# Designing a minibinder against a RelE/StbE toxin

The target is a type II toxin-antitoxin system mRNA interferase toxin of the RelE/StbE family, from Hyphomicrobiales.

Target sequence: MPTRTRTAVYPCATSGKSSALNISFTADALADLENIHGFISEHDRQSAQNTIARILQSIAMLEQFPLIGRPGRVRSTRELTIPGLPYFAVYRIASETEVDVIGVLHTRMIYPRQDH

Starting binder: QSFMSKEMRRMLKRNFRRNAKKLKKILSSSSSSSSSSSSSKEKRRIIRIFKFLFKLLGGDNDDEVEFFLKLLEQ

Predicted complex (target, then binder):
Amino acid sequence: MPTRTRTAVYPCATSGKSSALNISFTADALADLENIHGFISEHDRQSAQNTIARILQSIAMLEQFPLIGRPGRVRSTRELTIPGLPYFAVYRIASETEVDVIGVLHTRMIYPRQDH
Amino acid sequence: QSFMSKEMRRMLKRNFRRNAKKLKKILSSSSSSSSSSSSSKEKRRIIRIFKFLFKLLGGDNDDEVEFFLKLLEQ
């Protein structure tokens, strides 16, 4: 079949107005958040909490707008830049109802990860 | 400015419950056959991450989540 822009599968919007997707985090994504919090907390615990909250606030938008990230460097992933912070979230649309956040990375980190 | 919106807290609470169920399932399987192994490192890591998320949620006192976290600390 011809050129498909369908590699980014859209959630089947709406069998009702409030059909937002569920956001899940892989163990790796949760570890990334813990590492970011820990790194910043060495200097300022309040700043660490604020940073994590801003990251999570941006990720929460994927519940309703899963396509706001750009196509990712890894096939079948998308990347959401976190405004005003040197981080981006890596995620995929896992199904019509699920978005999986698989990483949260500093923009200066090497990505894709070596562990394939 | 608020650190977390009501919508973010609801999303995180939902994810917290789902991850807690996965952990409980993993721990149930493990406790039936093994008490200390290499998979125990992964479970301790996951417990630490859940504690971090619970702290981040602040005023969410879901009894089920809190009970599960206490169980994982043992």

The structures and binding effects described here may be plausible, but all are predicted rather than measured.

## Round 1: M11->K + F52->R

The starting binder is our first reference, the design to beat. It has no reliable docking position, so its M11 (helix 1) and F52 (helix 2) have no assignable contacts. Making both positive is inferior by the score. The placement stays uncertain, offering no structural explanation.

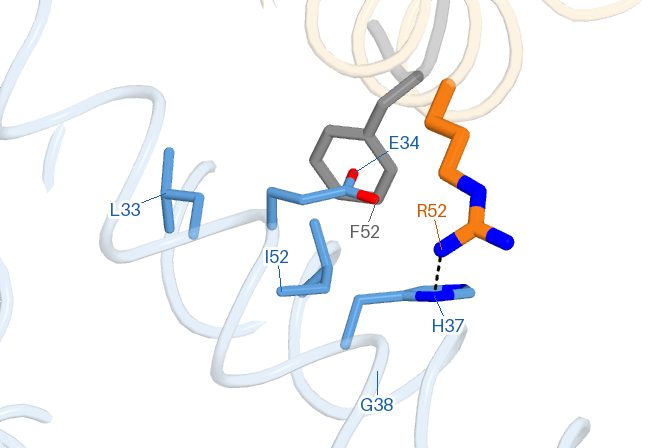
Binder F52->R near target L33, E34, H37, G38 and I52, with the old side chain gray, the new one orange and target residues blue. Only one of the repeated predictions is pictured each time, with dashes for its possible hydrogen bonds; only those that persist from model to model count as bonds in the text.

## Round 2: F3->Q + F52->L

Binder F3, in the opening loop, turns polar, while F52 becomes aliphatic; neither has known partners. The pair is inferior by the score. There is still no dependable interface to interpret.

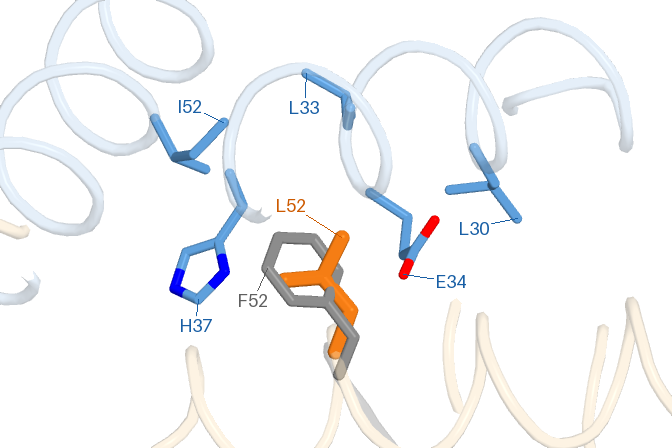
Binder F52->L near target L30, L33, E34, H37 and I52.

## Round 3: M8->V

Binder M8, in helix 1 and likewise unplaced, becomes a shorter, branched valine. This is superior by the score and becomes the reference. The binder now docks convincingly, with V8 against target L56 and Q57. A compact hydrophobic group probably lets the helices sit closer together.

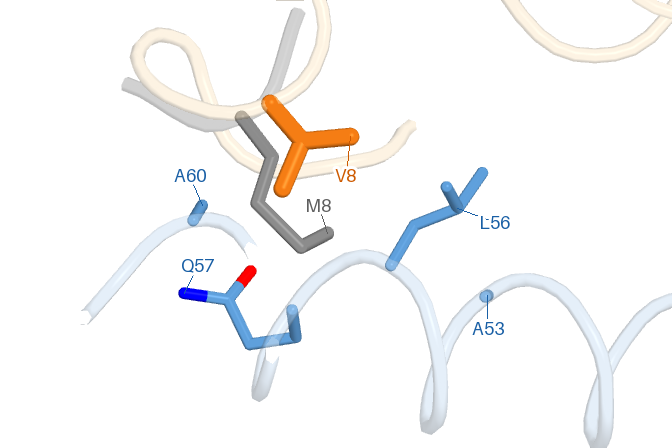
Binder M8->V beside target A53, L56, Q57 and A60.

## Round 4: R45->Y

In helix 2, binder R45 forms a salt bridge with target D28. Tyrosine is about level by the score, so the reference stands. It rests against target A27 and A31 and hydrogen-bonds to the A27 backbone, perhaps compensating for the lost charge pair.

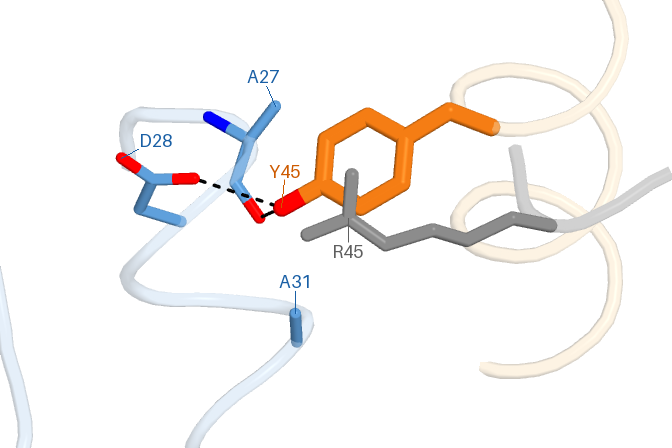
Binder R45->Y with target A27, D28 and A31.

## Round 5: F3->I + M4->L

In the binder's opening loop, F3 has no lasting contact, while M4 touches target A53 and L56. By the score the double mutation is superior, and both changes are kept. Binder I3 reaches target Q49 and A53, L4 retains A53, and binder R18 gains a hydrogen bond to target S24. Branched aliphatic groups may fit this helical surface better, though neither mutation is tested alone.

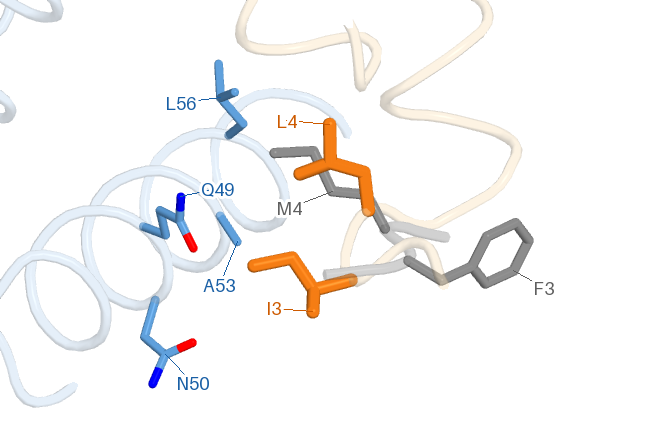
Binder F3->I + M4->L with target Q49, N50, A53 and L56.

## Round 6: R10->D + F52->Y + L56->Q

Binder R10 pairs with target E63, F52 lies against target L33, E34 and H37, and binder L56 touches target I52. The combination is far inferior by the score and is discarded. Reliable docking disappears. Aspartate may repel E63, and glutamine may spoil a hydrophobic contact, but the three effects cannot be separated.

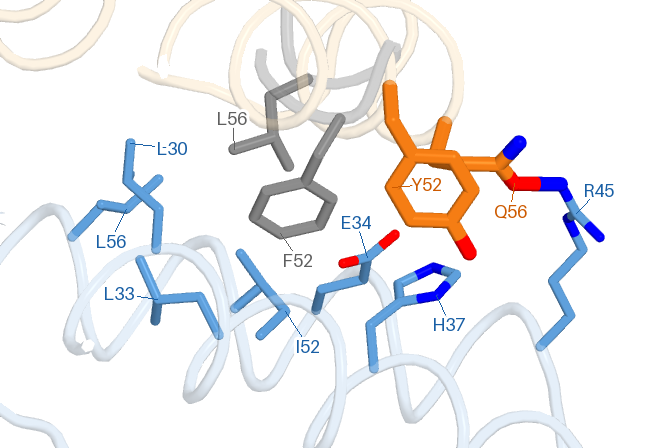
Binder F52->Y + L56->Q amid target residues including L33, E34, H37 and I52.

## Round 7: S28->K

Binder S28, in helix 1, has no persistent target partner. Lysine leaves the design essentially unchanged by the score and is not kept. It finds no partner either, suggesting that this position lies outside the interface.

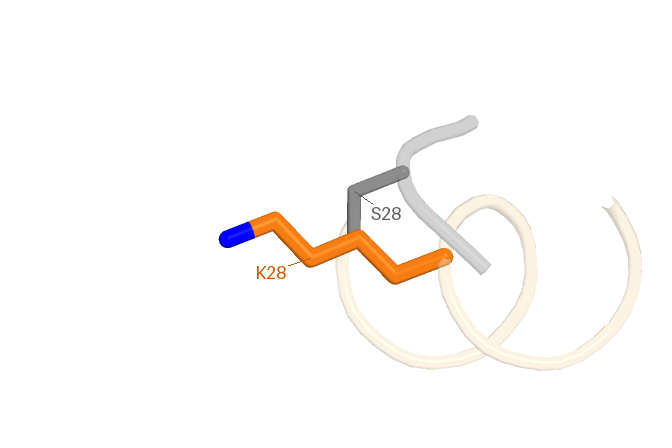
Binder S28->K, with no target residue close enough to draw.

## Round 8: E7->Q + S34->G + F50->L

Binder E7, in helix 1, grazes target E63; loop residue S34 and helix 2's F50 make no lasting contact. The trio proves superior by the score and carries forward.

Binder Q7 hydrogen-bonds to target Q57, E63 and the backbone of A60, and also leans on A60. The other two remain unengaged, while binder N15 and L53 lose contact with target S24 and L30, respectively. Replacing an acid beside E63 with a neutral amide is the likeliest benefit, although it is not isolated.

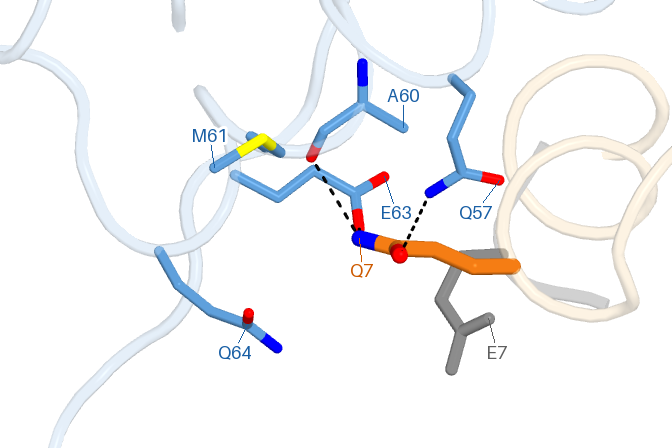
Binder E7->Q with target Q57, A60, M61, E63 and Q64.

## Round 9: Q7->R + V8->G

Binder Q7 holds that hydrogen-bond network, and V8 sits on target L56 and Q57. Replacing both is inferior by the score, so the reference stays. R7 only brushes target A60, E63 and Q64, and G8 disengages. Links from binder S5 to target Q57 and binder R14 to target E63 also vanish. Glycine removes packing and tends to loosen helices, but either mutation could contribute.

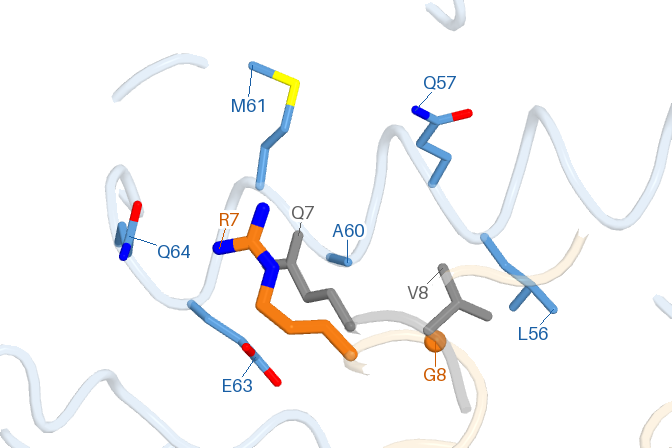
Binder Q7->R + V8->G near target L56, Q57, A60, E63 and Q64.

## Round 10: R48->N

Binder R48, in helix 2, makes a salt bridge with target E34. Asparagine roughly ties by the score and is not adopted. It hardly reaches E34, and binder R14 loses its bridge to target E63. Binder N15 and L53 regain target S24 and L30, possibly balancing those losses.

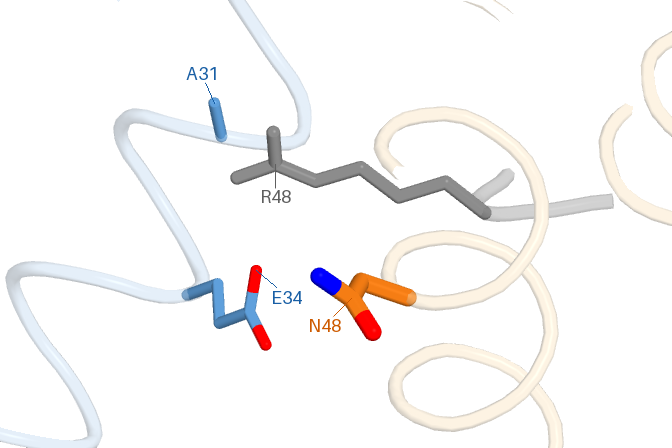
Binder R48->N beside target A31 and E34.

## Round 11: S5->Q

Just before helix 1, binder S5 hydrogen-bonds to target Q57. By the score, glutamine is far inferior, and serine stays. Q5 merely skims Q57 and the binder shifts: its I3 and L4 leave the target's Q49/A53 patch, while new contacts form elsewhere. The longer side chain probably cannot fit the original arrangement.

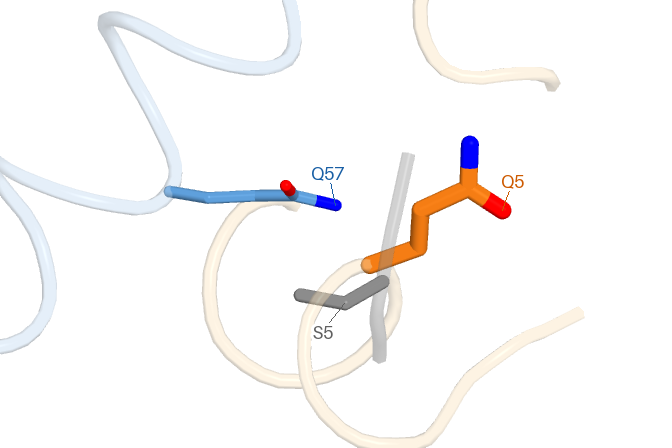
Binder S5->Q beside target Q57.

## Round 12: S5->N + Q7->R + E73->Q

Binder S5 bonds to target Q57, Q7 engages target Q57, A60 and E63, and E73 in helix 3 has no stable partner. The result is comparable by the score, leaving the reference in place.

N5 scarcely touches Q57, R7 lies against A60 and E63, and Q73 stays free. These positions can apparently give up their hydrogen bonds in some combinations. That points toward glycine as the problem in round 9, and side-chain length in round 11.

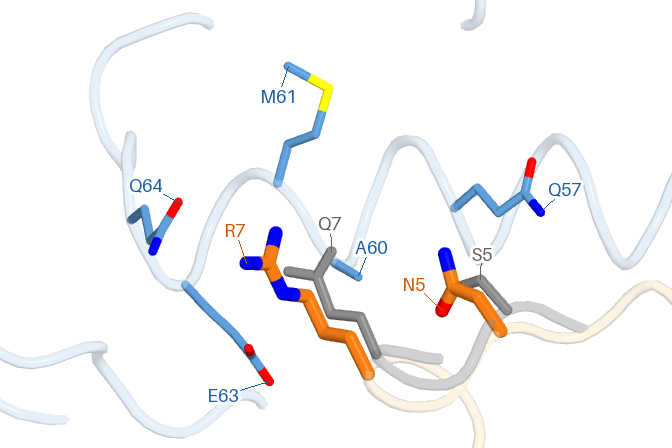
Binder S5->N + Q7->R with target Q57, A60, M61, E63 and Q64.

## Round 13: Q7->I + L56->V

Binder Q7 has its polar network around target E63, while binder L56 lightly touches target I52 and L56. This pair is far inferior by the score and is dropped. I7 only grazes target A60, and binder I3 loses target Q49, although V56 settles against target I52. Isoleucine may suit these polar surroundings less than glutamine or arginine does, but valine could share the blame.

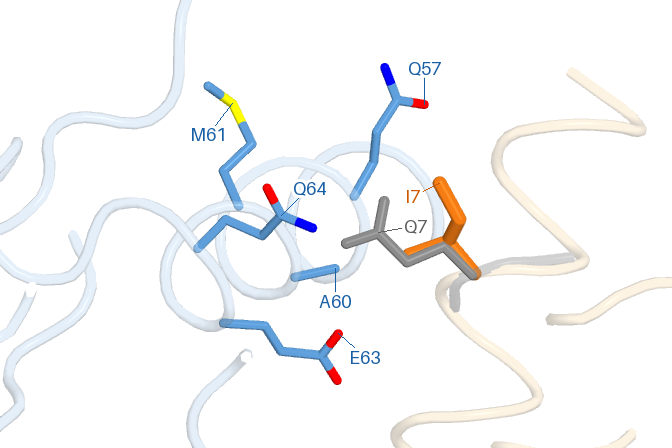
Binder Q7->I with target Q57, A60, M61, E63 and Q64.

## Round 14: N15->D

From helix 1, binder N15 hydrogen-bonds to the target strand's backbone at I23 and F25, and rests against F25. Aspartate is superior by the score and joins the reference. It keeps both F25 interactions but loses the I23 bond. A charged carboxylate may accept a backbone NH hydrogen bond well enough to outweigh that loss.

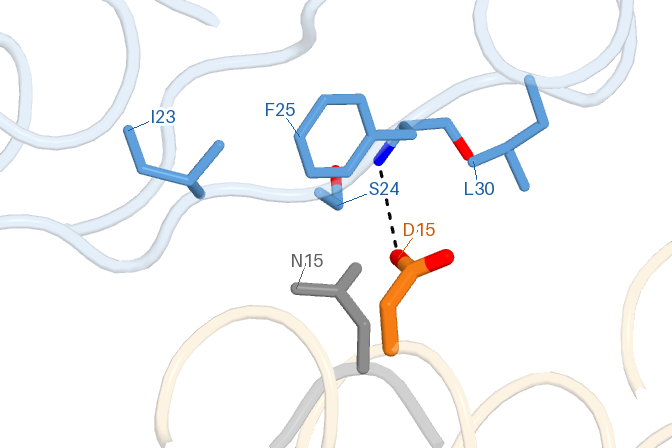
Binder N15->D with target I23, S24, F25 and L30.

## Round 15: R14->N + F52->K

Binder R14 now touches target N22, and F52 covers target L33, E34 and H37. Together the mutations are superior by the score, and both are retained.

N14 has no steady partner, whereas K52 lies along target L30 and E34 and forms a salt bridge with E34. Binder M11 and L12 gain target I59 and F25, though some other packing is lost. Lysine's hydrocarbon stem and charged tip plausibly suit this mixed surface, but N14 may also matter.

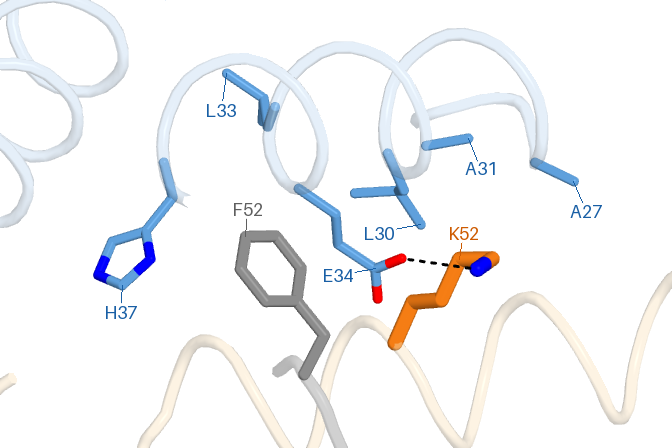
Binder F52->K among target A27, L30, A31, L33, E34 and H37.

## Round 16: D15->N + S36->T

Binder D15 touches target S24 and bonds to the F25 backbone; binder loop residue S36 has no lasting contact. The variant is far inferior by the score and is set aside. N15 recovers the target I23 bond and T36 remains unengaged, but binder L12 loses target F25, R18 loses its bond to target N22, and helix 2's contacts rearrange. Given round 14, losing aspartate is the likelier cause.

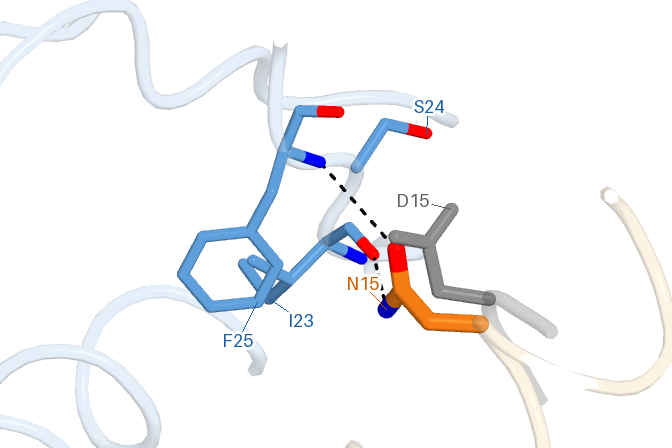
Binder D15->N beside target I23, S24 and F25.

## What this target wants

The best design comes from round 15. It is far superior to the start by the score and has a confidently predicted interface.

Final binder: QSILSKQVRRMLKNDFRRNAKKLKKILSSSSSSGSSSSSSKEKRRIIRILKKLFKLLGGDNDDEVEFFLKLLEQ

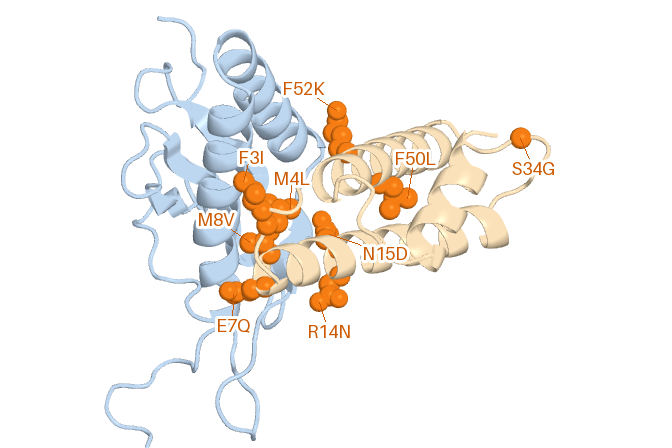
The final complex, with the target pale blue, the binder pale orange and side chains that differ from the start as orange spheres.

The predictions favor hydrophobic packing built on the binder's opening loop and first helix. I3 and L4 cover target A53, compact V8 meets target L56 and Q57, and M11 and L12 together span target I23, F25, L56, I59 and A60. From helix 2, binder I49 and L53 close over target L30.

Around that core, they favor matched polar groups on the binder: small S5 at target Q57, neutral Q7 and positive R10 at target E63, and D15 and R18 along the target strand's backbone. Binder K52 complements target E34. Of the retained mutations, only V8 and D15 show their benefit in isolation.

The predictions argue against glutamine at binder position 5 and asparagine at 15. Less certainly, because they come in combinations, they disfavor isoleucine at 7, glycine at 8, an acid at 10, lysine at 11 and replacing leucine at 56.